Target, ribosome-binding factor A from Bacteroidota: METKRQQKVARLLQKELAEIFQNETHLTSNQDLITVTQVNISKDLSVVRVFLSIFSTKDKMLTLNLINDKKKEIRFKLGQRIKNQLRAVPELIFYLDDTLDHLENIDNLLKK

Starting minibinder, 77 residues: SVMEKLLNNVRSLARMPAKTAKEVLKGVVFAKMKAEQAQLHAEEGDKEDKRIFKEIQRTVKRMEKRLARAIEREARQ

Modelled complex:
Amino acid sequence: METKRQQKVARLLQKELAEIFQNETHLTSNQDLITVTQVNISKDLSVVRVFLSIFSTKDKMLTLNLINDKKKEIRFKLGQRIKNQLRAVPELIFYLDDTLDHLENIDNLLKK
Amino acid sequence: SVMEKLLNNVRSLARMPAKTAKEVLKGVVFAKMKAEQAQLHAEEGDKEDKRIFKEIQRTVKRMEKRLARAIEREARQ
Repeated sequence: METKRQQKVARLLQKELAEIFQNETHLTSNQDLITVTQVNISKDLSVVRVFLSIFSTKDKMLTLNLINDKKKEIRFKLGQRIKNQLRAVPELIFYLDDTLDHLENIDNLLKK
Repeated sequence: SVMEKLLNNVRSLARMPAKTAKEVLKGVVFAKMKAEQAQLHAEEGDKEDKRIFKEIQRTVKRMEKRLARAIEREARQ
């Protein structure tokens, strides 16, 4: 169960990470659209799990890998945005939100 | 602004070519994710942010109508 502080921090991080992905198109391919769908923060606020839905004509796993390669840059930008609100910047762990993948998989099975 | 970029994302999804109801559905689902993100920003935003959010909602509704038509078209095949 999340505390009120965890909920406030999670909401803050979701908004700030979403803005980073919206403003920093160089983090991925220009053709990818990325949405932060969920953020889970640890109880001690040291680790944040970030769930990403990726709309891409290319390989979604390639895009996730590019994001992971730039994790330090993303964390630095996050730190600059939240420096007056949190004493420490959490570590980031990125996950793929597989909602769109489930839709594709079901349709592929049904069409056979 | 964030809201304008979100509207541009949703409009881009609405303009993407989609040959099947499945492809339209993927666009609709992703556009709804963007609309949820936009709602978070609009709740704390000014009048312009709220106006843009309504335009995002209208665009998503147009995409839903396109989906309904695509489903109906494929059901006739």

The target site spans a helical stretch from R11 to N23, strands carrying L33 to T37 and S53 to F55, and a second helical stretch from T99 to D107. All structures and binding effects described here are predicted by computation, and none has been measured. Each design is compared with its parent, the best design up to that point. The first parent, the starting sequence, cannot be placed reliably on the target.

Design 1 combines N9I in the binder's first helix with K34R in its second, and predicted affinity falls. One replacement removes a polar amide and the other keeps a positive charge, but with neither design reliably placed, contacts cannot explain the loss.

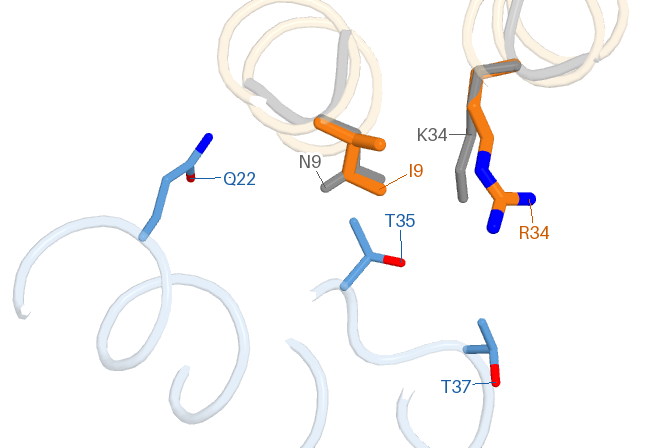
N9I and K34R near target Q22, T35 and T37, with the old binder overlaid on the new pose, old side chains in gray, new ones in orange and target residues in blue. Throughout, dashed lines are the polar contacts of just the one model drawn; only those that persist from model to model count as bonds in the text.

Design 2, with L13K and M33R, comes out behind in the prediction. Each helix trades a hydrophobic side chain for a positive one, and the binding mode remains uncertain.

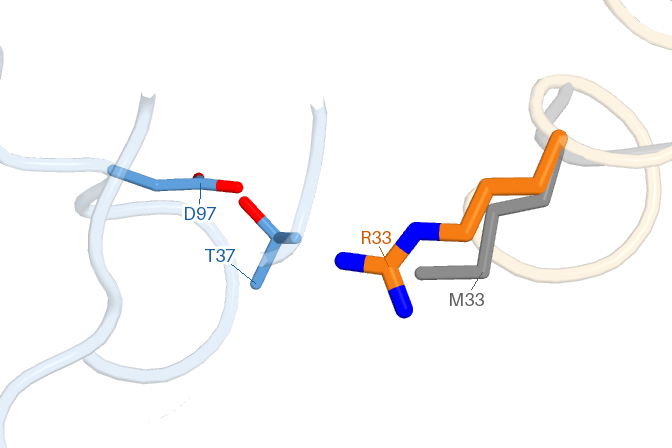
M33R in an overlay with target T37 and D97.

In design 3, the pairing of L6T and M33D is predicted to be deleterious. Both replacements reduce hydrophobic surface and helix propensity, although there is again no dependable pose to interpret. The starting sequence remains the parent.

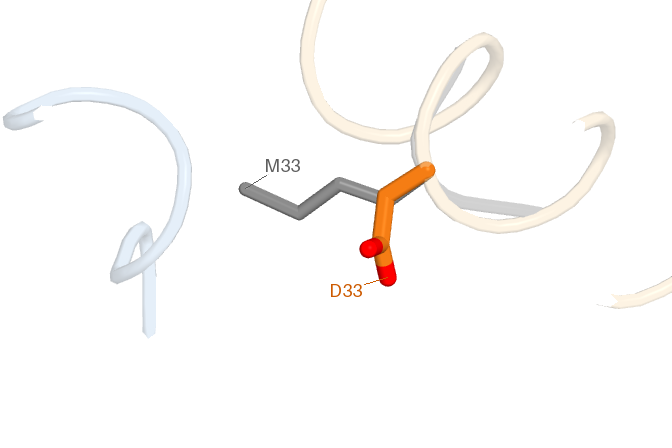
M33D, with the old binder overlaid on the new pose.

Design 4 carries H41V alone, and predicted affinity rises sharply. The binder now adopts a well-defined pose, with V41 on its second helix just grazing target K15 and E19. Such light contact hardly accounts for the gain, so the benefit may come from removing a histidine that fits poorly there. This design becomes the parent.

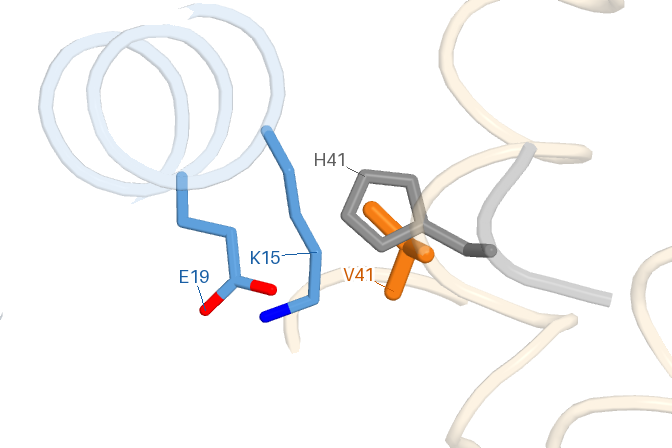
H41V beside target K15 and E19.

With K22L in design 5, the modelled interface deteriorates. The lysine, on the binder's second helix, only brushes target L103 and E104, whereas leucine rests against both. The closer packing does not explain the decline; losing a positive charge near an acidic surface may outweigh it in this parent.

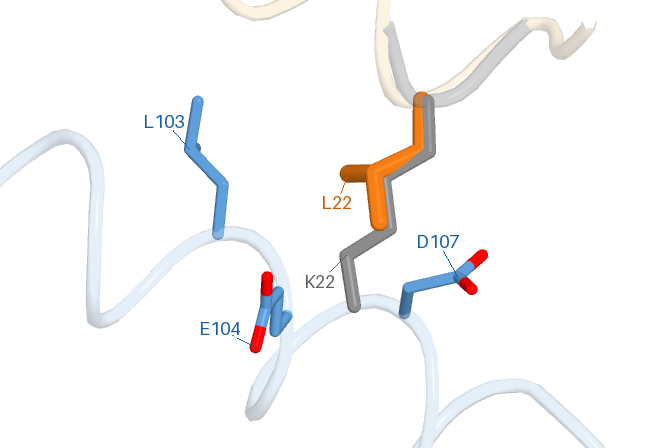
K22L beside target L103, E104 and D107.

Design 6 introduces K22V and L25R and is expected to be a much weaker binder. V22 makes no consistent contact with the target, and R25 scarcely reaches target L103, against which L25 sits in the parent. A charged group plausibly suits this hydrophobic spot poorly, but the two effects are not separated.

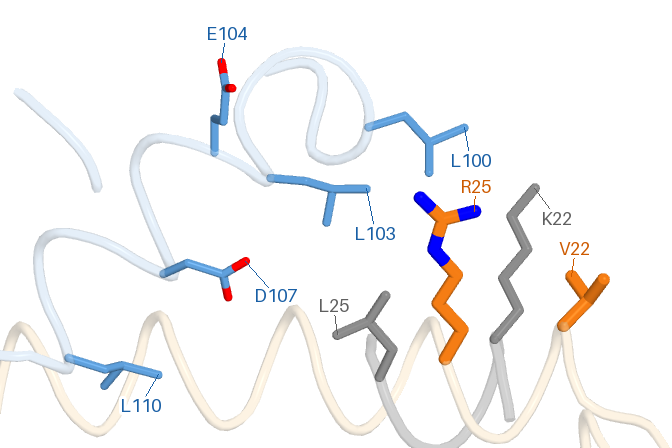
K22V and L25R with target L100, L103, E104, D107 and L110.

The single replacement L13T in design 7 makes predicted affinity fall steeply. In the parent, L13 extends from the first helix to target L33 and F55; with threonine, the binder can no longer be placed with confidence. The shorter, more polar side chain probably fails to cover this hydrophobic patch.

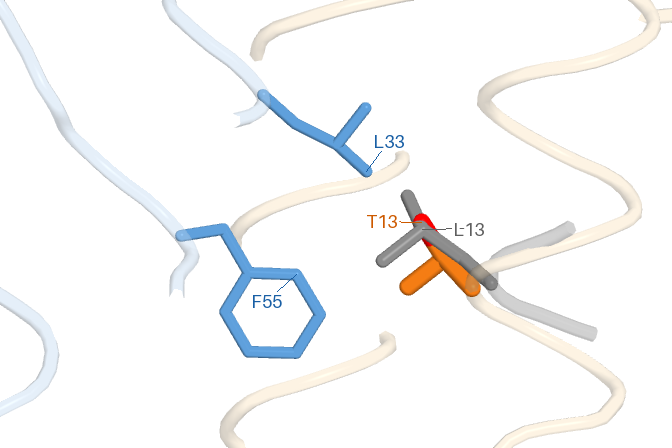
L13T beside target L33 and F55.

Design 8 pairs G27R with Q37E, both on the second helix, and comes out ahead in the prediction. R27 lies against target F55, which glycine hardly reaches. E37 keeps the glutamine's packing with target A18 and T35 and adds a hydrogen bond to the backbone of target V36. Nearby, binder K34 gains packing and a hydrogen bond with target T35, while binder M33 shifts from target T35 and T99 to L100. Either replacement could supply the gain, and both pass into the new parent.

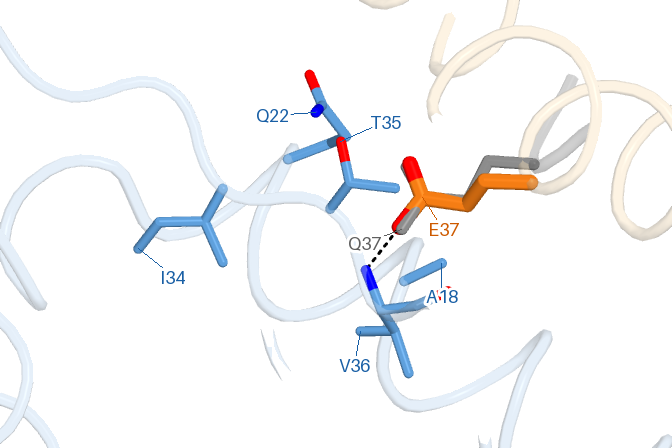
Q37E among target A18, Q22, I34, T35 and V36.

In design 9, K22R and F30E together are predicted to be strongly deleterious. R22 preserves the salt bridge that K22 now forms with target D107 and adds packing. F30, on the second helix, nestles among target L33, I34, T35, S53, I54, F55 and L100. Glutamate hydrogen-bonds to target T35 and S53 but retains only the packing with F55, so losing the aromatic ring is the likelier cause.

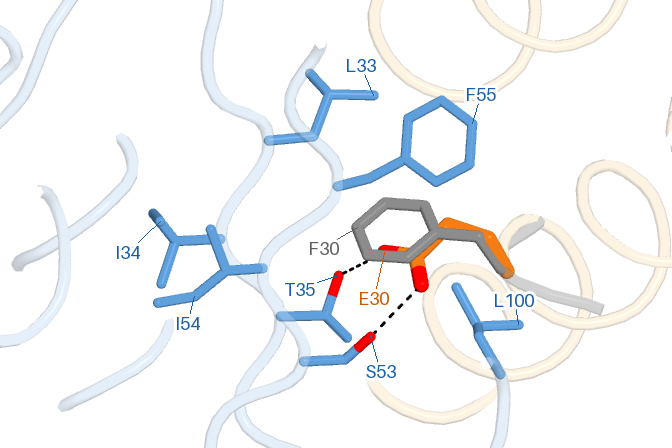
F30E among target L33 to T35, S53 to F55 and L100.

Design 10 carries L6M and K34M, and it falls far behind in the prediction. In the parent, L6 contacts target Q22, while K34 hydrogen-bonds to target T35 and the backbone of target I34. The variant has no reliable pose. Methionine cannot reproduce the lysine's hydrogen bonds, which may contribute, although neither replacement is tested alone.

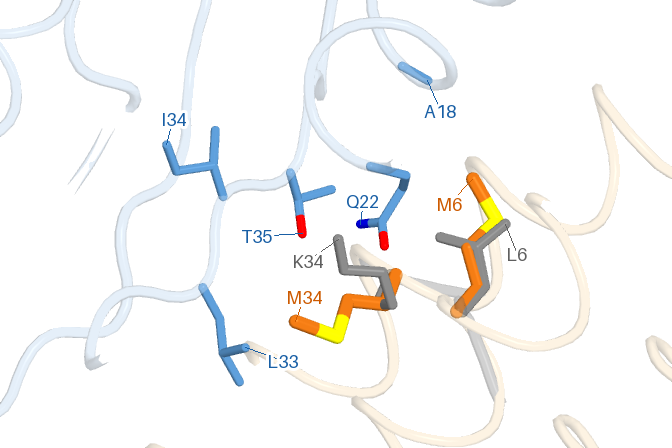
L6M and K34M overlaid on the parent's pose, near target A18, Q22 and L33 to T35.

Design 11 joins K22L to K34M, a combination predicted to be neutral. L22 exchanges the salt bridge for packing along target L103, E104 and D107, and binder K26 gains a salt bridge with target E104. M34 stays against target T35 without the lysine's hydrogen bonds, so those bonds appear dispensable in this setting. Gains and losses may cancel, and the parent is retained.

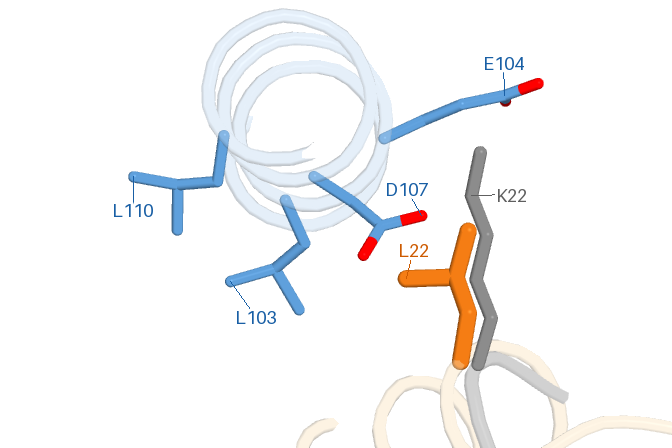
K22L with target L103, E104, D107 and L110.

Design 12, with L13F and E37T, is expected to be a weaker binder. F13 meets the same target residues as leucine, L33 and F55. T37 loses the hydrogen bond to the target V36 backbone and only skims that region, while binder F30 loses its packing with target L33, I34 and T35. Either the bulkier ring or the shorter threonine could unsettle the fit along this strand.

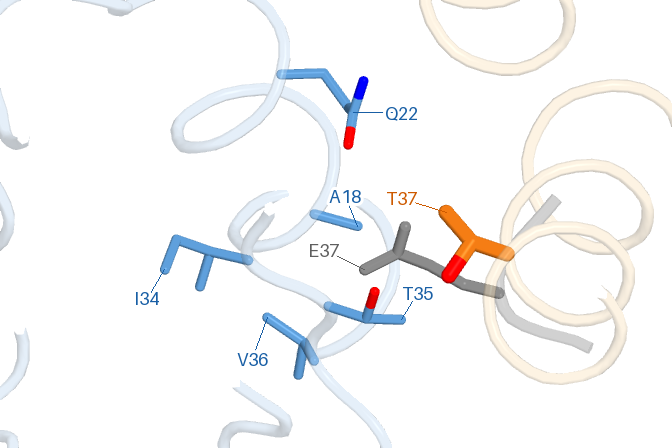
E37T among target A18, Q22, I34, T35 and V36.

E37S and V41L in design 13 leave predicted affinity essentially unchanged. Serine gives up the bond to target V36 and most of the contact with target A18 and T35, whereas L41 extends the valine's packing on target E19 to K15. Binder K34 also gains a hydrogen bond to target Q22. These changes may offset one another, and neither replacement is kept.

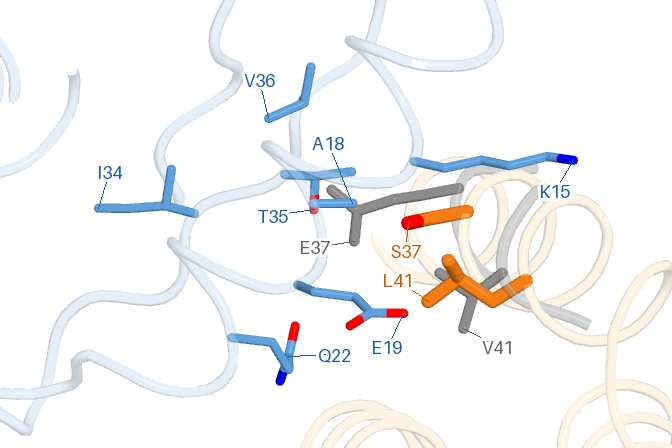
E37S and V41L with target K15, A18, E19, Q22 and I34 to V36.

Design 14 combines L6M with K22L, and the modelled interface improves. M6 rests on target Q22, as leucine does. L22 again trades its predecessor's salt bridge for packing along target L103, E104 and D107. Binder K26 pairs with target E104 and binder K34 bonds to target Q22, while contacts with target I106 and L110 are lost. The K26 salt bridge may compensate for the missing lysine, but K22L alone is unfavorable in design 5, so its value seems to depend on the surrounding sequence. Both replacements enter the parent.

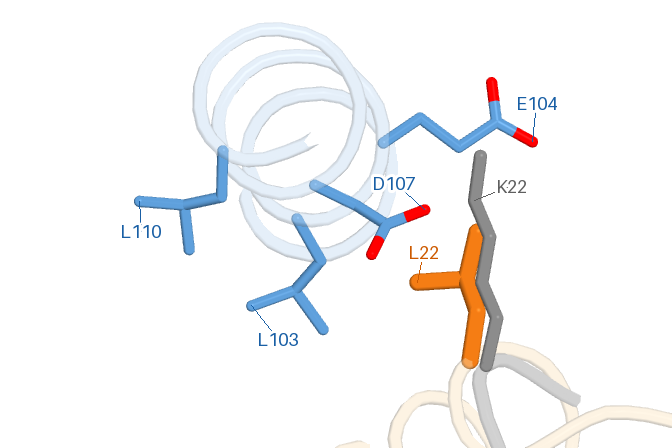
K22L alongside target L103, E104, D107 and L110.

With K5F and F30S in design 15, predicted affinity drops sharply. The parent's K5, on the first helix, contacts target Q22 and hydrogen-bonds to target N23. Phenylalanine cannot form that bond, and serine is far too small to fill the space F30 occupies. Both may contribute to the loss of a defined pose.

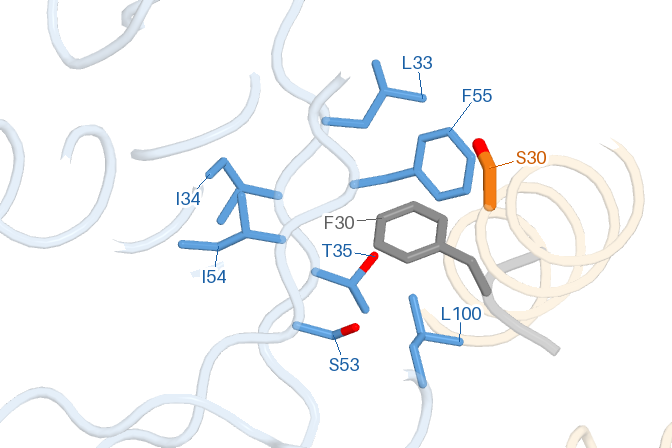
F30S overlaid on the parent's pose, among target L33 to T35, S53 to F55 and L100.

Design 16 introduces F30Q and E37N and comes out far behind in the prediction. Its placement is also uncertain. Glutamine puts a polar amide where the ring meets a largely hydrophobic surface, and asparagine may be too short to reach the target V36 backbone. The parent is unchanged.

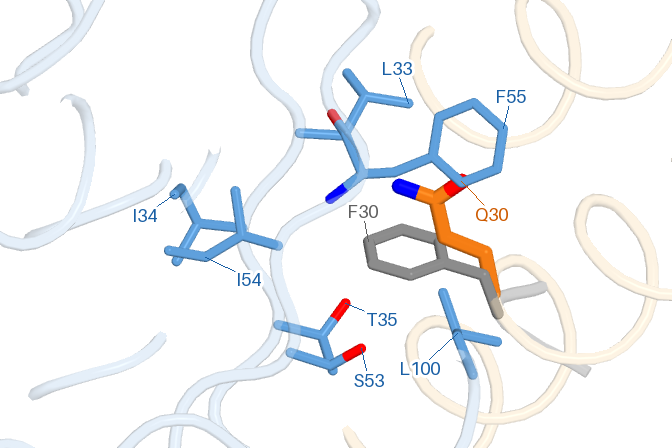
F30Q overlaid on the parent's pose, with target L33 to T35, S53 to F55 and L100.

The best design overall is design 14, which carries L6M, K22L, G27R, Q37E and H41V and is expected to be a much stronger binder than the start.

Its sequence is: SVMEKMLNNVRSLARMPAKTALEVLKRVVFAKMKAEEAQLVAEEGDKEDKRIFKEIQRTVKRMEKRLARAIEREARQ

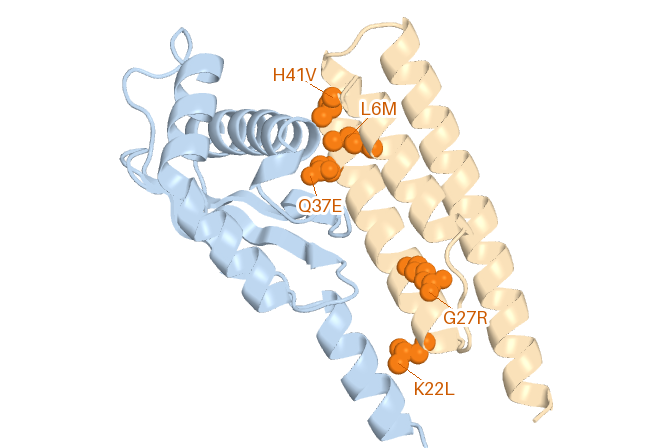
The final complex, with the target in pale blue, the binder in pale orange and side chains that differ from the start as orange spheres.

The predictions favor a hydrophobic center, with binder F30 on the target's strands, L13 on target L33 and F55, and L25 and V29 against target L103. Around it, they favor binder R27 on target F55 together with E37, which reaches the target V36 backbone, while binder K34 supplies further hydrogen bonds. Binder position 41 prefers an aliphatic side chain to histidine, and valine there gives the clearest single gain. M6 and L22 are favored as a pair. At the edges of the final model, binder K26, E43 and E44 form salt bridges with target E104, R11 and K15, respectively, although these positions are not varied.

The predictions disfavor polar or charged residues at binder positions 13, 25 and 30, though only L13T is tested in isolation. Every design that replaces F30 loses heavily in predicted affinity, and none that shortens the side chain at binder position 37 comes out ahead.